# Reshaping a minibinder against an SCP2 domain-containing protein

Target, an SCP2 domain-containing protein from Chloroflexota: MATREELREALADYVKRGQANERVRRTLKNWNCVMHLQAEDVPGASFTMTITDGELGEIQDGLVGDAADLIIRGNSEDLANIFWGDENPASNYMQGAIKVQGSQDDVMRLDAMAMFIFLDR

Starting binder, 71 residues: MKKEIKKELAEFLEKLEKYRGKNPVFDEYYEAIKELLEKNPGSDDEKAEKKFEILYGFVSTHLDLFEKYLQ

This is the structural model for those sequences.
């Protein structure tokens, strides 16, 4: 189990690595998305990240805004392992360990970002 | 590198060719596979072989989603 602070740190590092990856930036170009992330096993471990024209914004505490384009739920350890790049996102995501709600286009961009960050290791 | 995996990835590239310019996600998968195939023709590089296996697994897993996006 990861704490709220550990999860926030992992997410911040994930965003930093995504910003540094040219293939990620090209994949996200012209994409605007509000994401809500929730660690279901840790009270208060919820975050909002906004992507504006492919740029990953600062992480906000809590679920900011009335709605999100992507809602990502999972336990704190699974989420942290993906953010640190310790697990292949396809194995966790596709087997239902992490639940993602959103349009197919938004989900595919999320998947591609996660994969290309993981491949860059 | 296993020749069968390399052949299957080349076949995926051919499927993606007709959709170039239509989906930025598939464009980046295309370029990633192409780059890996061109730069690692017979490498002893274990890191490159792991990237082939991971990318192949991911593309294969998403084939159904890929086909749903192609209207």
């Amino acid at each position: 189990m990861a704490t709220r602070e550990e999860l926030r740190e992992a997410l911040a590092d994930y965003v930093k690595r995504g910003q540094a990856n040219e293939r990620v930036r090209r994949t996200l170009k012209n994409w605007n998305c509000v994401m809500h992330l929730q660690a279901e096993d840790v009270p208060g471990a919820s975050f909002t990240m906004t992507i504006t024209d492919g740029e990953l914004g600062e992480i906000q505490d809590g679920l900011v805004g009335d709605a999100a384009d992507l809602i990502i739920r999972g336990n704190s350890e699974d989420l942290a392992n993906i953010f640190w790049g310790d697990e292949n996102p396809a194995s966790n995501y596709m087997q239902g360990a992490i639940k993602v709600q959103g349009s197919q286009d938004d989900v595919m961009r999320l998947d591609a970002m996660a994969m290309f960050i993981f491949l860059d290791r | 590198m296993k020749k069968e995996i390399k052949k299957e990835l080349a076949e995926f590239l051919e499927k993606l060719e007709k959709y170039r310019g239509k989906n930025p996600v598939f464009d980046e998968y295309y370029e990633a596979i192409k780059e890996l195939l061109e730069k690692n023709p017979g490498s002893d590089d274990e890191k490159a072989e792991k990237k082939f296996e991971i990318l192949y697994g991911f593309v294969s897993t998403h084939l159904d989603l890929f086909e749903k996006y192609l209207q």

The site on the target is mostly helical, with nonpolar Met108, Ala112, Met115, Phe116, Phe118 and Leu119 alongside charged Arg23, Arg26 and Asp111. The binder met it with helices 2 and 3.

Every structure and outcome here was predicted by computation, and none comes from an assay. Each variant was built on and compared with the reference, the best design so far. Mutated residues always belong to the binder.

## 1. Val25 to Ala, Glu28 to Arg, Lys51 to Phe

In helix 2, Val25 packed against target Met108 and Arg109, and Glu28 formed salt bridges with target Arg23 and Arg26. Lys51, in helix 3, grazed target Leu119. The mutations were predicted to strongly disfavor binding, and the reference stayed. No reliable pose emerged. An arginine facing two others may have been repelled, though its effect was not isolated.

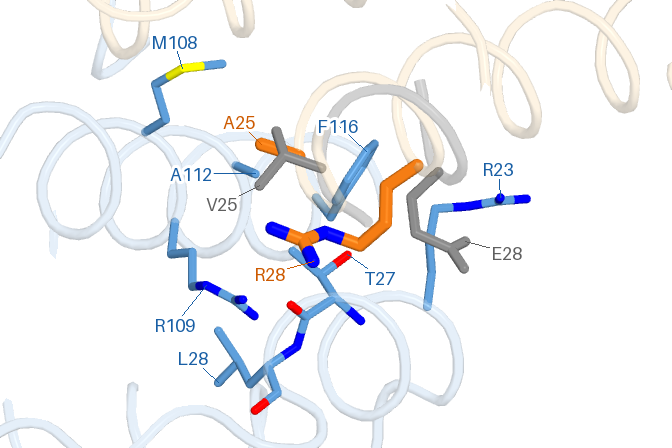
Glu28 to Arg and Val25 to Ala, overlaid on the reference pose near target Arg23, Met108 and Phe116, with old side chains gray, new ones orange and target residues blue. Throughout, dashed lines are the polar contacts of just the one model drawn; the description keeps to bonds found in a majority of the models.

## 2. Leu65 to Ile

Leu65, in helix 3, brushed target Gln104. The substitution was about neutral for predicted affinity and was dropped. Isoleucine sat more closely against Gln104, apparently too small a change to matter.

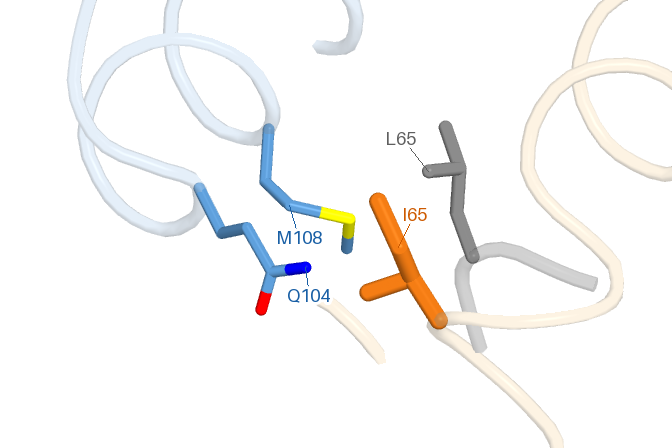
Leu65 to Ile beside target Gln104 and Met108.

## 3. Ile54 to Met

Ile54, in helix 3, lay against target Met115, Phe118 and Leu119. The modelled hold became neither tighter nor looser, so isoleucine stayed. Methionine kept those partners and reached target Asn88, suggesting that extra reach offered little.

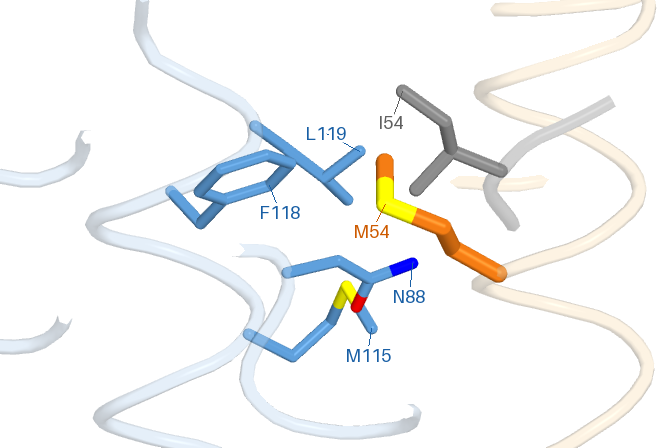
Ile54 to Met among target Asn88, Met115, Phe118 and Leu119.

## 4. Glu28 to Ala, Leu55 to Tyr, Tyr69 to Gln

Glu28 paired with the target arginines, while in helix 3 Leu55 grazed target Leu119 and Tyr69 rested on target Gln104. With these mutations, the binder was predicted to hold about as firmly, and none was kept. Ala28 lost the salt bridges, Tyr55 covered target Met115 and Leu119, and Gln69 still met Gln104. Either the bridges were dispensable or new packing offset their loss.

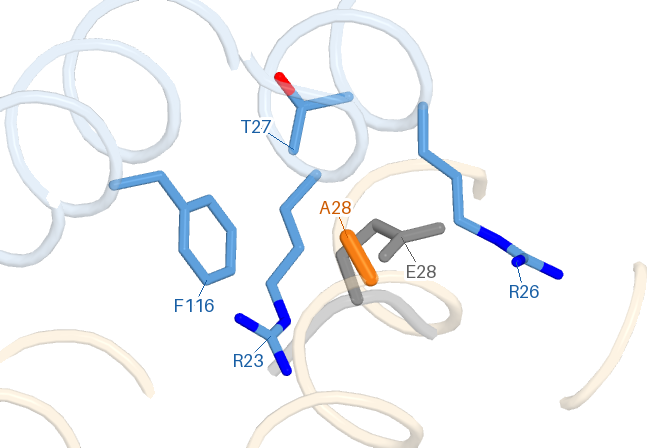
Glu28 to Ala near target Arg23, Arg26 and Phe116.

## 5. Ala32 to Val

Ala32, in helix 2, touched target Arg23. The mutation had essentially no computed effect and was set aside. Valine also reached target Phe116, so there seemed to be spare room but little reward for filling it.

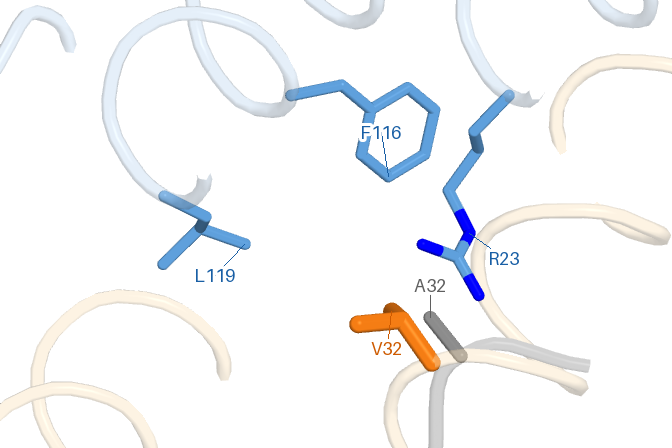
Ala32 to Val near target Arg23 and Phe116.

## 6. His62 to Asp

His62, in helix 3, formed a hydrogen bond with target Asp111. The mutation was predicted to favor binding, and the variant became the reference. Asp62 packed against target Met108 and Asp111, while binder Ala32 shifted from target Arg23 to Phe116. Neighboring aspartates should repel, so the contacts do not readily explain the gain.

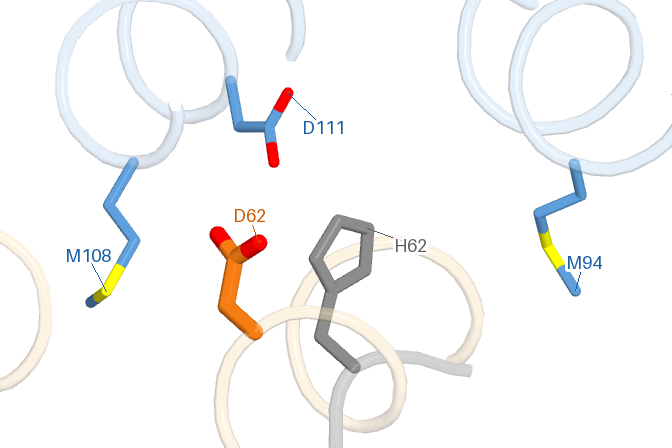
His62 to Asp beside target Met108 and Asp111.

## 7. Ala32 to Val, Lys51 to Arg, Ile54 to Leu

Ala32 now touched target Phe116, Lys51 met target Leu119, and Ile54 spanned target Asn88, Pro89, Met115, Phe118 and Leu119. The substitutions left predicted affinity about level and were dropped. Val32 added target Arg23, Arg51 hydrogen-bonded to the Leu119 backbone, and Leu54 kept most partners. Each preserved its side chain's character, which may explain the tolerance.

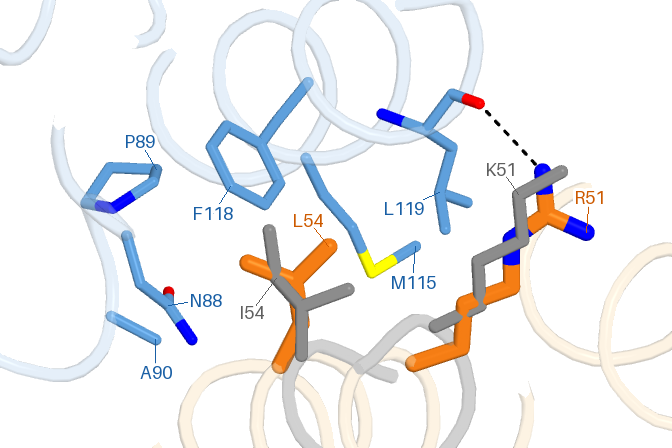
Ile54 to Leu and Lys51 to Arg near target Pro89, Met115 and Leu119.

## 8. Asn23 to Leu

Binder Asn23, in the loop before helix 2, skimmed target Met108. The modelled hold loosened, so asparagine stayed. Leucine found no lasting partner, and binder Ile54 and Leu55 lost some packing. Asparagine often stabilizes the start of a helix, so its role may have been structural.

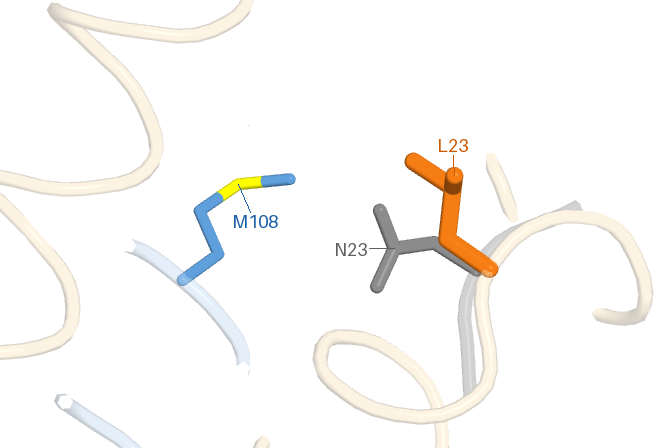
Asn23 to Leu near target Met108.

## 9. Glu28 to Asp, Leu55 to His, Phe66 to Leu

Glu28 bridged the target arginines, Leu55 lay on target Met115 and Leu119, and Phe66, in helix 3, met target Met108. The variant was predicted to hold far less firmly and was discarded. It had no dependable pose to inspect. Polar histidine on a nonpolar patch, lost aromatic bulk and aspartate's poor fit to helices could all have contributed.

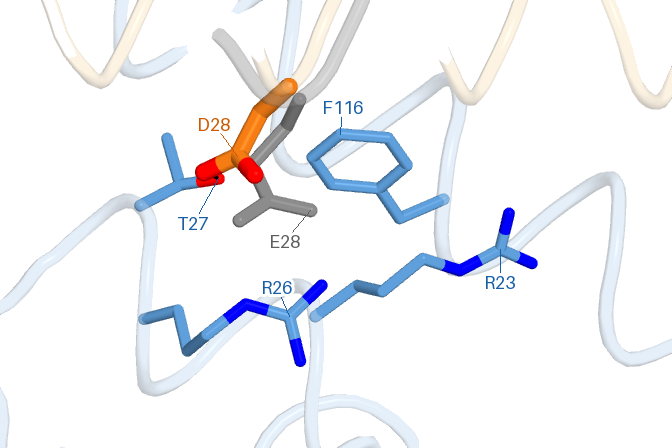
Glu28 to Asp near target Arg23, Arg26 and Phe116.

## 10. Gly57 to Phe, Phe58 to Tyr, Thr61 to Lys

Along helix 3, Gly57 grazed target Ala90, Phe58 contacted target Pro89, Ala90, Asp111 and Met115, and Thr61 brushed target Tyr93 and Met94. The computed effect was favorable, and all three entered the reference. Phe57 covered Ala90, Tyr93 and Met94, Tyr58 traded Ala90 for Tyr93, and Lys61 formed a salt bridge with Asp111. Added burial and charge pairing probably helped, but their shares could not be separated.

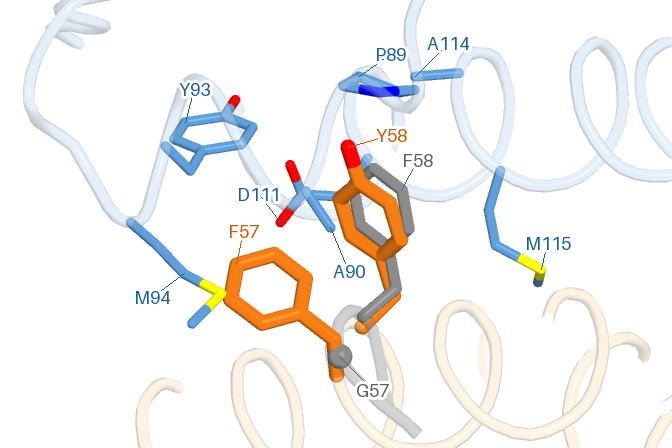
Gly57 to Phe and Phe58 to Tyr near target Ala90, Tyr93, Met94 and Asp111.

## 11. Glu28 to Gln, Tyr29 to Ile, Phe57 to Ala

Glu28 paired with target Arg26, and Phe57 covered target Ala90, Tyr93 and Met94. Tyr29, in helix 2, hydrogen-bonded to the backbone of target Ala112 and packed against target Met115 and Phe116. The mutations were predicted to disfavor binding and were dropped. Gln28 hydrogen-bonded to target Arg23, but Ile29 and Ala57 hardly reached the target. Losing two rings was the likeliest cost.

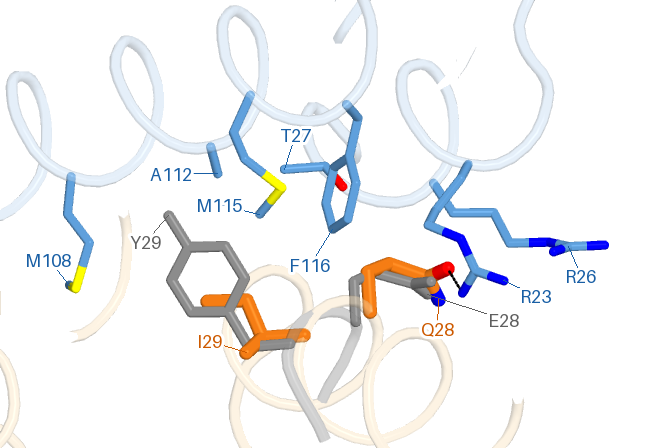
Glu28 to Gln and Tyr29 to Ile near target Arg23, Ala112 and Phe116.

## 12. Tyr56 to Glu

Tyr56, in helix 3, had no persistent target partner. The substitution was about neutral for predicted affinity, and tyrosine stayed. Glutamate found no partner either, as expected outside the interface.

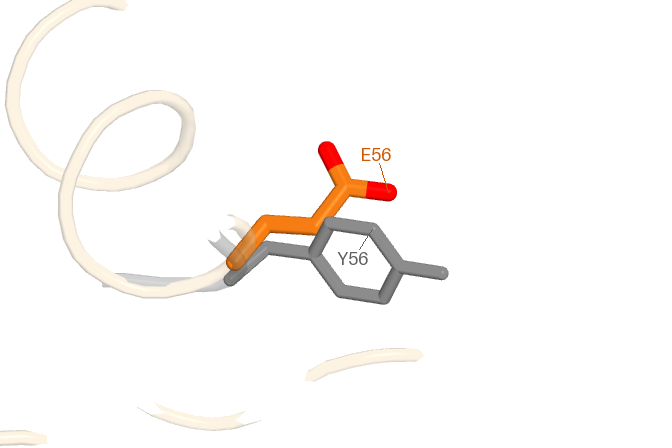
Tyr56 to Glu, with no target residue close enough to draw.

## 13. Phe26 to Ala, Lys51 to Gln, Phe57 to Gln

Binder Phe26, in helix 2, touched target Met108, Lys51 met target Leu119, and Phe57 covered target Ala90, Tyr93 and Met94. The modelled hold was looser, and the reference stood. Ala26 lost contact, Gln51 stayed on Leu119, and Gln57 exchanged its packing for a hydrogen bond to target Asn88. That bond probably could not repay the lost nonpolar contact.

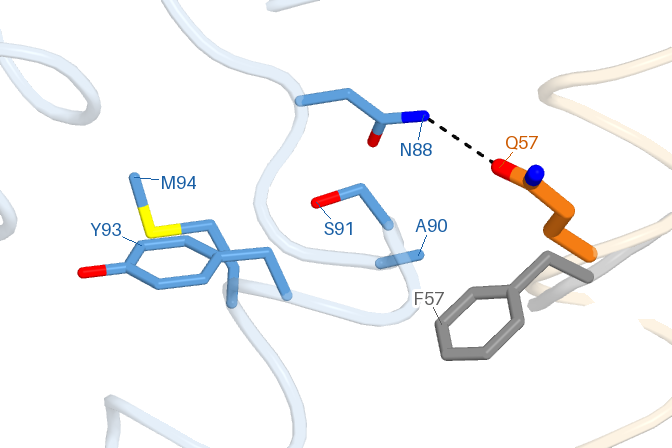
Phe57 to Gln near target Asn88, Ala90, Tyr93 and Met94.

## 14. Leu70 to Phe

Leu70, at the end of helix 3, made no lasting target contact. With phenylalanine, the binder was predicted to hold about as firmly, so leucine stayed. The ring only skimmed target Gln104, presumably burying little.

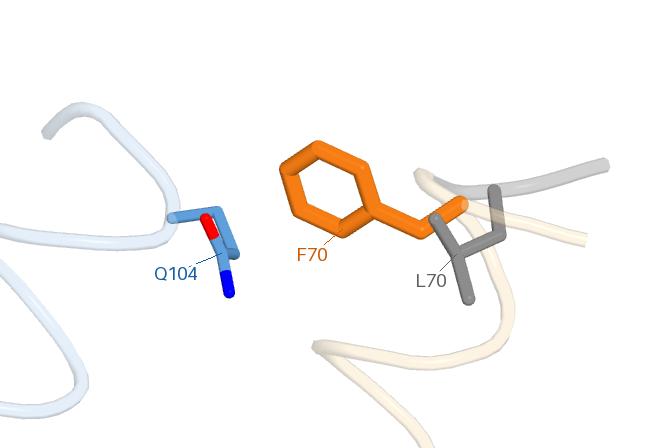
Leu70 to Phe near target Gln104.

## 15. Phe26 to Leu, Leu65 to Ile, Leu70 to Phe

Phe26 touched target Met108, Leu65 met target Gln104 and Val107, and Leu70 had no partner. The computed effect was favorable, making this the reference. Leu26 kept Met108, Ile65 packed against Gln104 and Met108, and Phe70 settled onto target Gln104 and Asp105. The latter two mutations had each been neutral alone, so either Leu26 mattered or the combination fitted better.

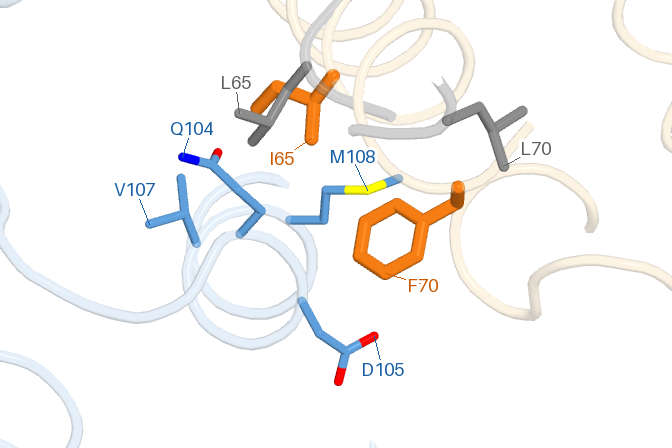
Leu65 to Ile and Leu70 to Phe near target Gln104, Asp105 and Met108.

## 16. Ile54 to Val

Ile54 still spanned target Asn88, Pro89, Met115, Phe118 and Leu119. The mutation was predicted to favor binding and was carried forward. Valine kept only Phe118, while binder Lys51 gained a hydrogen bond to the backbone of target Arg121. Less bulk may have let the helix seat better.

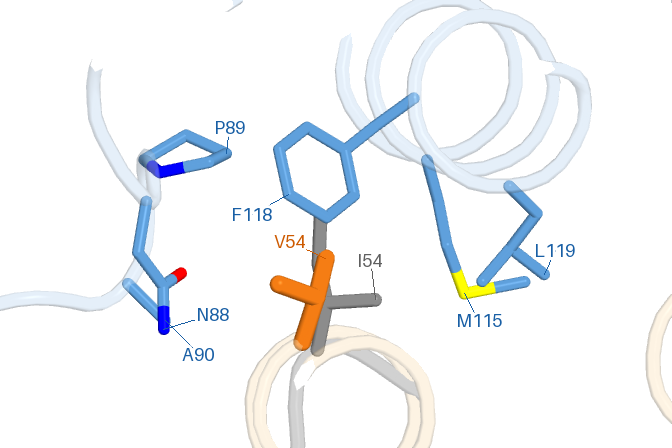
Ile54 to Val among target Asn88, Met115, Phe118 and Leu119.

## 17. Tyr29 to Phe, Lys51 to Phe, Tyr69 to Gln

Tyr29 hydrogen-bonded to the target backbone at Ala112, and Lys51 did so at Leu119 and Arg121. Tyr69 rested on target Gln104. The substitutions sharply reduced predicted affinity and were discarded. Both phenylalanines kept their packing but lost those bonds, a plausible main cost. Gln69 hydrogen-bonded to Gln104, while binder Phe70 lost its contacts.

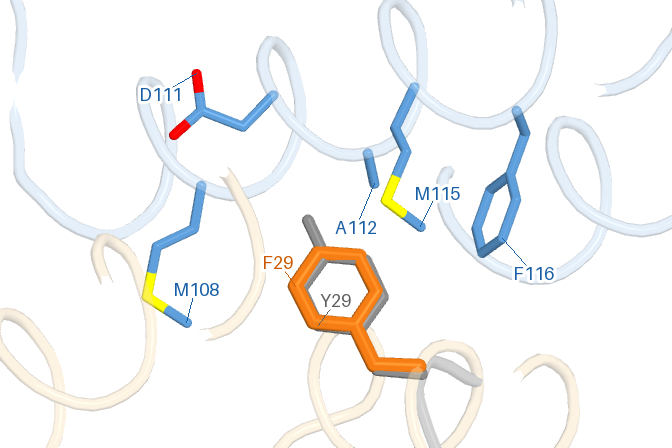
Tyr29 to Phe near target Ala112, Met115 and Phe116.

## 18. Ile65 to Asn

Ile65 packed against target Gln104 and Met108. The modelled hold became far looser, so isoleucine stayed. Asn65 made a backbone hydrogen bond with Gln104 but lost the packing, and binder Tyr29 and Lys51 lost their bonds to target Ala112 and Arg121. A nonpolar side chain here seemed to steady the wider interface.

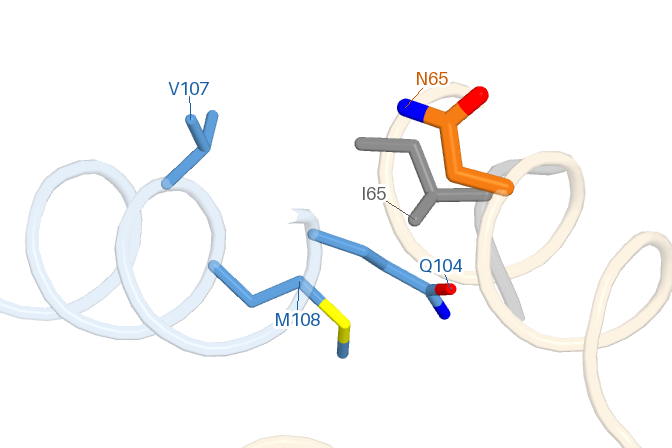
Ile65 to Asn near target Gln104 and Met108.

## 19. Val54 to Gly

Val54 touched target Phe118. With glycine, the binder was predicted to hold about as firmly, and valine stayed. Gly54 made only glancing contacts. Binder Lys50 gained a backbone hydrogen bond with target Asn88 and Phe57 packed more widely, perhaps offsetting losses at Tyr29.

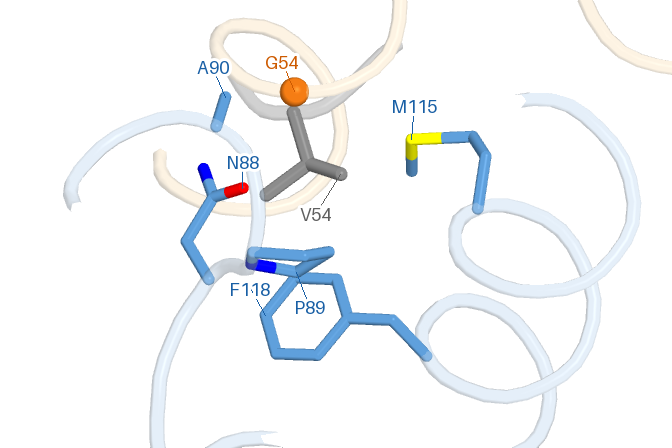
Val54 to Gly near target Asn88, Ala90 and Phe118.

## What the predictions favor

The best design, variant 16, combined the mutations from variants 6, 10, 15 and 16. It had a confidently modelled interface and was predicted to bind far better than the start.

Its sequence: MKKEIKKELAEFLEKLEKYRGKNPVLDEYYEAIKELLEKNPGSDDEKAEKKFEVLYFYVSKDLDIFEKYFQ

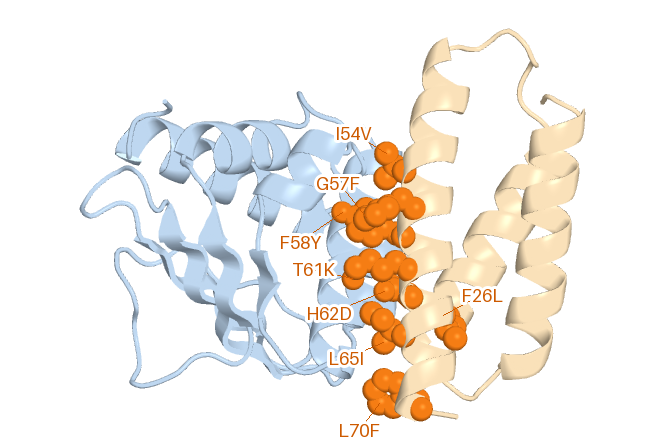
The final complex, with the target pale blue, the binder pale orange and side chains changed from the start as orange spheres.

The predictions favor nonpolar binder residues around target Met108, at positions 25, 26 and especially 65, with Phe70 beside target Gln104. They favor aromatic rings at 29, 57 and 58, and hydrogen-bond donors at 29 and 51 facing the target backbone. Position 54 did best small, and Asp62 was preferred to histidine for unclear reasons. Lys61 complemented target Asp111, and Glu28 and Glu35 the target arginines, although a variant carrying Ala28 held level.

The clearest things to avoid, each tested alone, were asparagine at 65 and leucine at 23. Phenylalanine at 51 and loss of the rings at 29 or 57 also look unfavorable, though that evidence came only from combined mutations.